Side-chain choices for a minibinder against an actinomycete beta-lactamase

An exposed leucine on a target helix is the landmark of this site on an Actinomycetes beta-lactamase. The starting 88-residue minibinder gathers hydrophobic side chains around it, while its acidic loops meet target arginines.

Target sequence: MSPERGSALADRLADAVTRIDAPDIVLGVTRHDRRTVITGGAALAPPSPRHALRYELGSLSKTFTVLLLAELARAGVLSLDDPLVAHLPDLPLRHPHSRRITLRHLATHTSGLPRIPGDLIAGALLHPYANGYAHYDTERLLDTFARTRPRHRPGTRWRYSNFGLALLGPAMSRAAGTGYPDLLTDRVLRPLGLTDTTLGPGTTGTDAIGHRTNGVTPVRSADMGAFVAAGSVRATPGDLLTYLEAHLSPEDTPLAGPLRDVQVPLLRRGWRHRNTHTLTWYHHPAPTGPLLFHVGATFGQQAFLGYHPASHTGLVALATRRGRTCRMVTTAYELLYELAGERPD

Starting binder: EKFTDDFVEAFFDFLGENPDDLPDDVILYRKIKVKSNFFNSFGFLDDDFDDEKYEVEIVMKKNKKTGKITVFFLKIKDEDGEEIFFYK

The predicted pose of the binder on its target:
């Protein structure tokens, strides 16, 4: 018996890999707890087998952050409706609406805070690969928050904000009395068995190497400074599949409550309210039921996580190349959408 | 302070265009609307599914001898028309 011969899903993943242009590519699917992983890429000698490397997740880190937030809320450590400033040091706030921002507003991108702090924009445009986050510490983050005018009244408009998600880090750390890395590890990573998931850079040979938009120039490992809650998670494909399986079957985990909480549709936006959002997950209509997903990018890597509860299907896609010409995100989304419309057999 | 070759690489990669195809020694003007994923090209933690739009206005010139592209002007406005970056 040759399971490899009979796997139409493996052939589908192998074909999808051919549409992605990056040095390293991983596509993984979990469907009714059966996993299929296909790797590829233009690089001849990755530092370790691609399925065993840790990949930078960028903004997918936000899904971990809001899962932690939901867990702390269930534990009674904080409330989602607490003002952000109740969990920060006393700050000389310049704008009245800043006091009205809640933890829920940060997690749902409705705080009114800008996408990125204004003092990062020039550096990032002038030196896109110099990593302006690395020296952006918590003191600077909080000082910039104190001077920042929210563009909209909190709770009234969805506007994606890395700045807002980053502020959840110090807020949760202060509320729990624990530094952010230990807090995430103890409350989320360890309970879900994510032993190959870390914050911050690893060592040579354990982490995938990102590449610039040209697909050949390597970039240094991302250091997100005070933006740890917005973008610092690294994980193996195996841990990401475990993470997706936890979202598909929350009842099988110690975090069933928080895992269900982060999947609740909370707001709609876009033309005729087509788009729906949860605590940070995108929630799109699809055949037989909604599809939830998020994407992430760092200086040299892109990642996609998505799942479709109605078909018990989850998909991870990872590529070590920056930029849209890689086509990983588009390919991954289309593949998950196709799988969502099919019988699992 | 000047925009680097890295900015130019990221900008044209976002556009899906080859800068070698640009005419030499001619001032080129572009005013385009882009989604927030424009910022992904510059090391920000953004996503491809945000439908917020920005207006990018840029003036540049390719040097015939070196092939180097110089940016003389860059202005970025958000969806509300607010200027979030200006360089001249």
């Amino acid at each position: 018996m040759s399971p490899e011969r009979g796997s139409a899903l493996a052939d589908r993943l192998a074909d999808a890999v051919t549409r992605i242009d990056a040095p390293d590519i991983v596509l993984g699917v979990t469907r009714h707890d059966r996993r299929t992983v296909i790797t590829g890429g233009a690089a001849l000698a990755p530092p370790s087998p691609r399925h065993a490397l840790r990949y930078e997740l960028g903004s997918l880190s936000k899904t971990f952050t809001v899962l932690l937030l939901a867990e702390l809320a269930r534990a009674g450590v904080l409330s989602l409706d607490d003002p952000l400033v109740a969990h920060l040091p006393d700050l000389p706030l310049r704008h009245p609406h800043s006091r009205r921002i809640t933890l829920r507003h940060l997690a749902t991108h409705t705080s009114g805070l800008p996408r990125i702090p204004g003092d990062l924009i020039a550096g990032a445009l002038l030196h896109p690969y110099a990593n302006g986050y690395a020296h952006y510490d918590t003191e600077r983050l909080l000082d910039t928050f104190a001077r920042t005018r929210p563009r909209h009244r909190p709770g009234t408009r969805w506007r994606y904000s890395n700045f807002g998600l980053a502020l959840l880090g110090p807020a949760m750390s202060r509320a729990a009395g624990t530094g952010y890395p230990d807090l995430l590890t103890d409350r989320v990573l360890r309970p879900l068995g994510l032993t190959d998931t870390t914050l911050g850079p690893g060592t040579t040979g354990t982490d995938a190497i990102g590449h610039r938009t040209n697909g050949v120039t390597p970039v240094r490992s991302a250091d997100m400074g005070a933006f740890v809650a917005a973008g610092s998670v690294r994980a193996t494909p195996g841990d990401l599949l475990t993470y997706l399986e936890a979202h598909l079957s929350p009842e099988d985990t110690p975090l069933a409550g928080p895992l269900r909480d982060v999947q609740v549709p909370l707001l709609r936006r876009g033309w005729r309210h087509r788009n729906t959002h949860t605590l940070t997950w995108y929630h799109h209509p699809a055949p037989t039921g909604p599809l939830l997903f998020h994407v992430g990018a760092t200086f040299g890597q892109q990642a996609f996580l998505g799942y479709h509860p109605a078909s018990h299907t989850g998909l991870v896609a990872l590529a070590t190349r920056r930029g849209r010409t890689c086509r990983m995100v588009t390919t991954a989304y289309e593949l998950l959408y196709e799988l969502a419309g099919e019988r699992p057999d | 302070e000047k925009f680097t070759d890295d900015f130019v690489e990221a900008f044209f990669d976002f556009l899906g265009e080859n800068p070698d195809d640009l005419p030499d020694d001619v001032i080129l003007y572009r005013k385009i609307k882009v989604k927030s994923n424009f910022f992904n090209s510059f090391g920000f933690l953004d996503d491809d599914f945000d439908d917020e739009k920005y207006e990018v206005e840029i003036v540049m010139k390719k040097n015939k001898k070196t092939g180097k592209i110089t940016v003389f002007f860059l202005k970025i406005k958000d969806e509300d028309g607010e200027e979030i970056f200006f360089y001249k």

That leucine is the target's L125. Every structure and effect here comes from comparing computed models, and nothing is measured. Each step makes one or more substitutions in the template, meaning the best binder so far.

1. T4S+Y54W ranks about level with the starting template, which stays. In the binder's N-terminal loop, serine keeps threonine's hydrogen bond to the backbone of target L126. At strand position 54, a hydrogen bond to target R115 gives way to tryptophan packing against the same arginine, possibly an even trade.

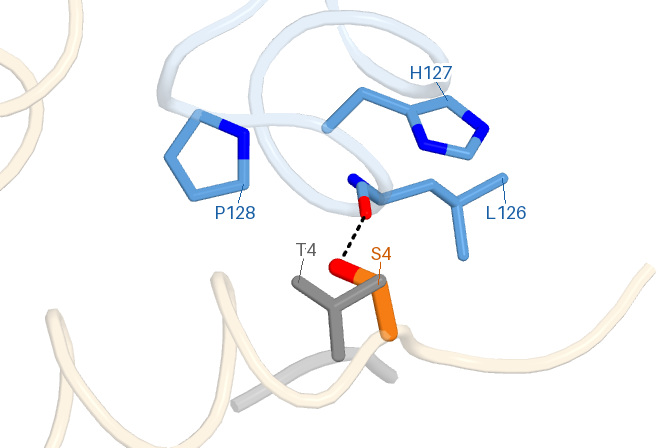
T4S near target L126, H127 and P128, with the old side chain gray, the new one orange and target residues blue. Here and below, any dashes link polar atoms that lie close in one sampled model; the discussion ignores those that don't recur across predictions.

2. F3L leaves predicted binding essentially unchanged and is not kept. The loop phenylalanine lies against target L125 and L126, whereas the smaller leucine reaches only L126. Binder T4 loses its hydrogen bond to L126, but binder E9 gains one to target Y129, which may compensate.

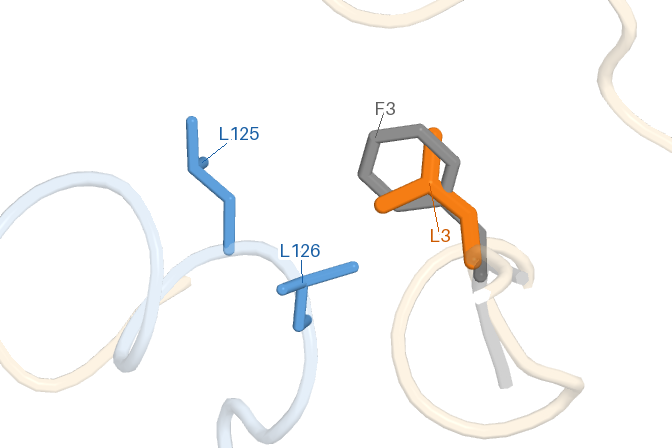
F3L beside target L125 and L126.

3. D6W+D78K ranks far worse, and the binder can no longer be placed reliably. In the template, D6 on the first helix rests against target P128 and Y129 and pairs with R212, while loop residue D78 forms salt bridges with target R151 and R159. Removing both acids and putting lysine near arginines is a plausible cause, though the two effects cannot be separated.

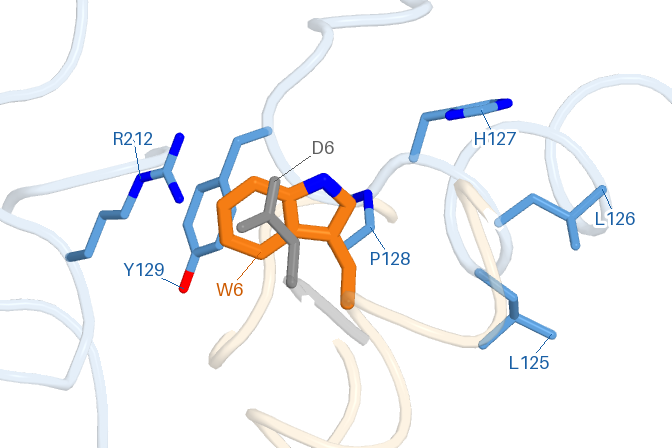
D6W laid onto the earlier design's pose, with target L125 through Y129 and R212.

4. A10V is predicted to boost binding and becomes the template. Alanine on the first helix only grazes target Y129, but valine sits against both P128 and Y129, so its extra methyl groups probably fill a gap beside those rings. New hydrogen bonds also link binder E9 to Y129, and the backbone of binder F42 and F44 to target R322 and N162, respectively.

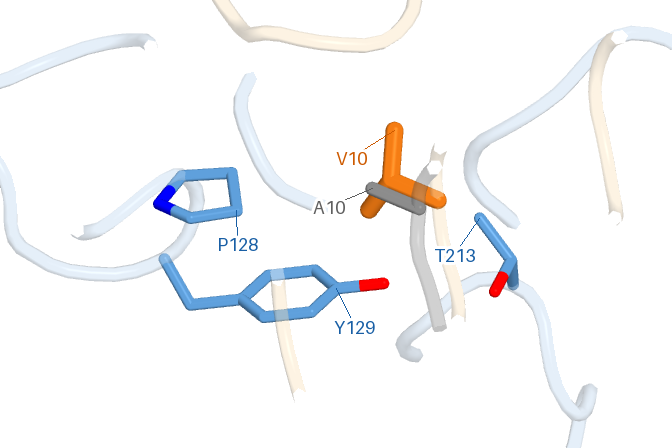
A10V with target P128, Y129 and T213.

5. L45F makes no real difference to the ranking, so leucine stays. The ring keeps this loop position's contacts with target Y133 and M224 and adds A297, T298 and F299. However, its backbone hydrogen bond to target Y160 disappears and binder D48 leaves target V329, perhaps cancelling the extra packing.

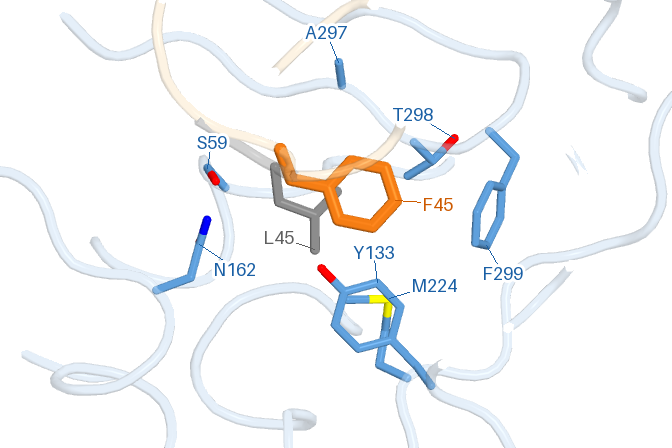
L45F among target residues including Y133, M224, A297, T298 and F299.

6. F7L is predicted to diminish binding and is dropped. The helix phenylalanine only brushes target L125 and P128, and leucine settles against L126 instead. Nearby, binder F3 loses L125, and binder T4 and E9 lose their hydrogen bonds to the target. The ring may therefore matter mostly for positioning its neighbours.

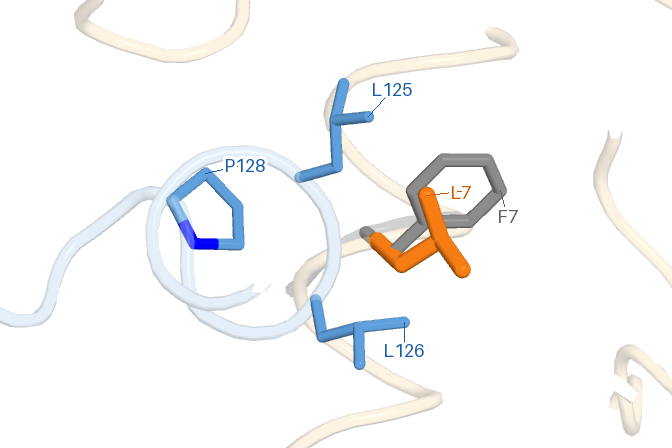
F7L with target L125, L126 and P128.

7. F42S+L74N ranks far below the template, with no dependable binding mode. Binder F42 had covered target L125 and P128 from a loop, while strand residue L74 had only skimmed L125. Making both polar could strip hydrophobic surface from the interface, disturb the binder's own fold, or both.

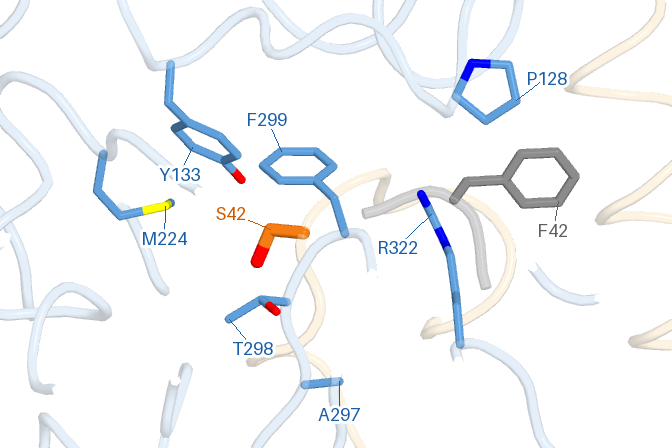
F42S laid onto the earlier design's pose, near target residues including P128, Y133, F299 and R322.

8. I84R ranks worse and is set aside. At this strand position, arginine actually makes fuller contact with target I121 than isoleucine does. The cost may lie elsewhere: binder F3 parts from target L125, and hydrogen bonds from binder E9 to target Y129 and from the binder's L45 backbone to target Y160 vanish.

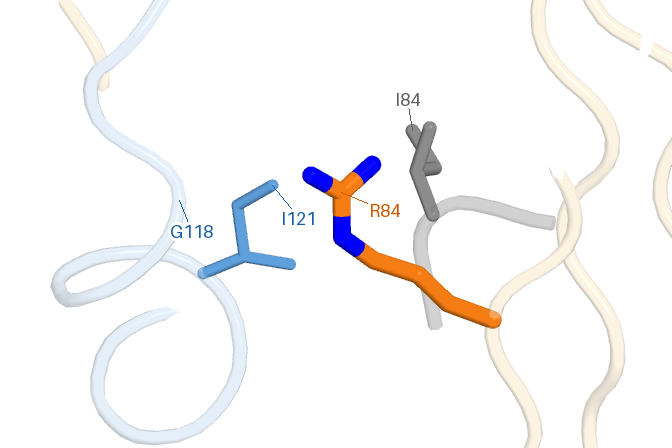
I84R near target G118 and I121, with the old binder laid onto the new pose.

9. D51H has little effect on predicted binding, and the template stands. The loop aspartate is only marginally in touch with target R269, and histidine is similarly loose against R269 and N275. In this pose, there seems to be little to gain or lose here.

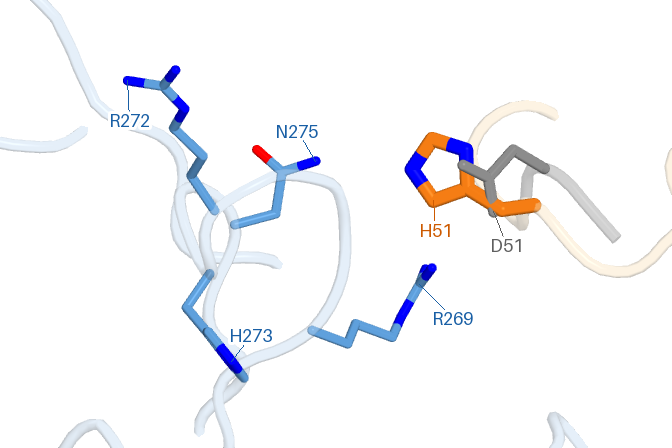
D51H with target R269, R272, H273 and N275.

10. D13P+F39L ranks better, and both substitutions carry forward. Proline in the first helix gives up aspartate's contact with target T213 and hydrogen bond to T325. In the second helix, F39 had no consistent partner, and leucine just reaches target R115. These local changes hardly explain the gain. It may be indirect, since binder D48 acquires a salt bridge to target R324 and binder F49 meets target H284. This step alone cannot credit either substitution.

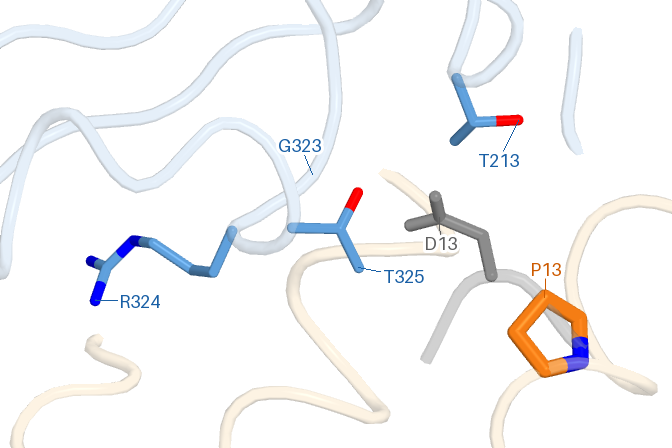
D13P beside target T213, G323, R324 and T325.

11. S41D is predicted to boost binding and joins the template. The loop serine's backbone hydrogen bond to target R322 goes, and aspartate makes only glancing contact with A297, but the binder's pose shifts. Binder E9 now meets target T213 and hydrogen bonds to the N214 backbone, and binder V10 reaches R322. Meanwhile, binder F42 leaves target L125 and P128. The benefit probably comes from this reseating more than from any direct aspartate contact.

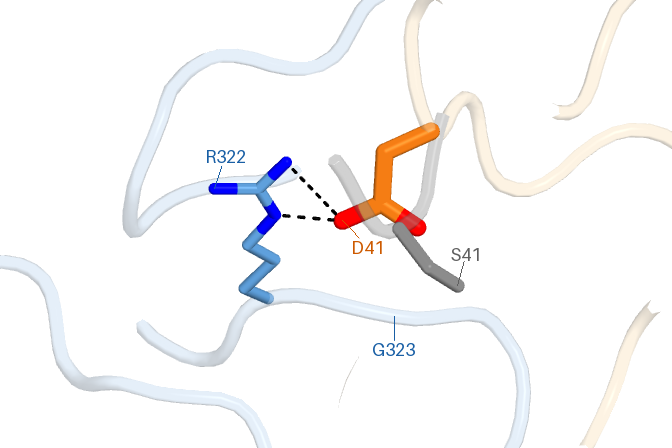
S41D near target R322 and G323.

12. P13D ranks worse, so proline stays. The restored aspartate regains target T213 and T325, yet the pose moves again, separating binder E1, F7 and E9 from their packing partners, target H127, L125 and T213. This reversal supports a contribution from proline itself in the present template, perhaps because aspartate's contacts draw the helix into a less favorable position.

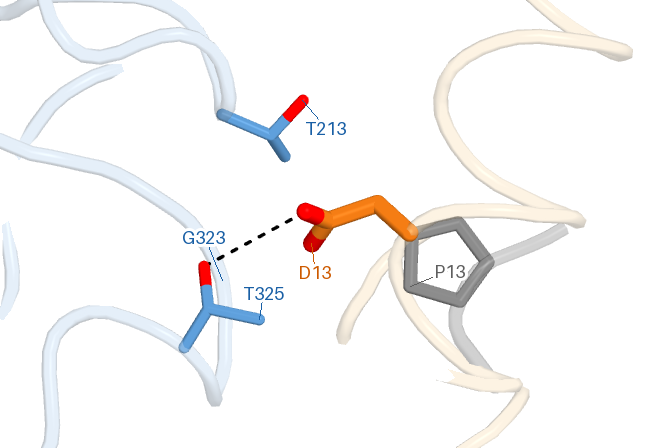
P13D with target T213, G323 and T325, the old binder laid onto the new pose.

13. With F3I, predicted binding diminishes, and the template is retained. Phenylalanine spans target L125 and L126, while isoleucine scarcely reaches L126. Binder F11 also loses target A124, and binder E9 its bond to target N214. Leucine held L126 and was tolerated in step 2, so isoleucine's branching near the backbone may fit poorly, although the template differs too.

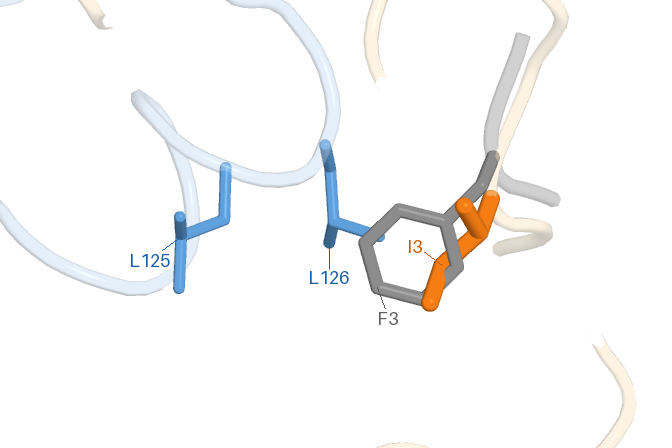
F3I beside target L125 and L126.

14. F7L+D51N ranks far worse, yields no trustworthy placement and is discarded. In the template, binder F7 leans on target L125, and binder D51 now forms a salt bridge with target R269, which neutral asparagine cannot make. F7L was already unfavorable alone, and the charge may matter more than it did in the pose of step 9, but neither share is isolated here.

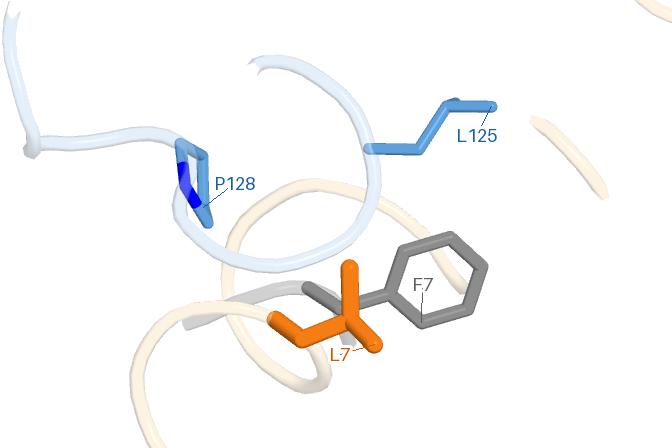
F7L near target L125 and P128.

The best design is the template from step 11, carrying A10V+D13P+F39L+S41D. It ranks far better than the start, and its interface is predicted with confidence.

Final binder: EKFTDDFVEVFFPFLGENPDDLPDDVILYRKIKVKSNFLNDFGFLDDDFDDEKYEVEIVMKKNKKTGKITVFFLKIKDEDGEEIFFYK

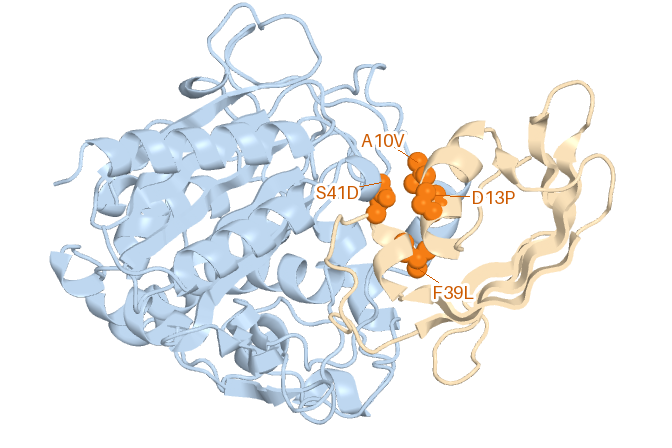
The whole final complex, with the target pale blue, the binder pale orange and side chains that differ from the start as orange spheres.

The predictions favor a hydrophobic cover over the target's I121 to Y129 stretch. Binder F3, F7, F11, L39 and F85 surround L125, I84 meets I121, and a compact valine at position 10 fits against P128 and Y129. Farther along, binder L45 contacts target V329 and Y333, and binder F49 sits among target Y282, H284 and F293.

Around these patches, the favored model pairs binder acids with target arginines: D6 with R212, D46 with R324, D50 with R115, D51 with R269, E52 with R159, and D78 and E82 with R151. Most of these pairs are not tested individually. Proline at 13 and aspartate at 41 are also preferred, apparently for how they seat the binder.

The predictions argue against leucine at 7, isoleucine at 3 and arginine at 84, as well as making 42 and 74 polar together or replacing both acids at 6 and 78. Extra contacts at the substituted residue are a poor guide on their own, so judge each change by what happens across the whole interface.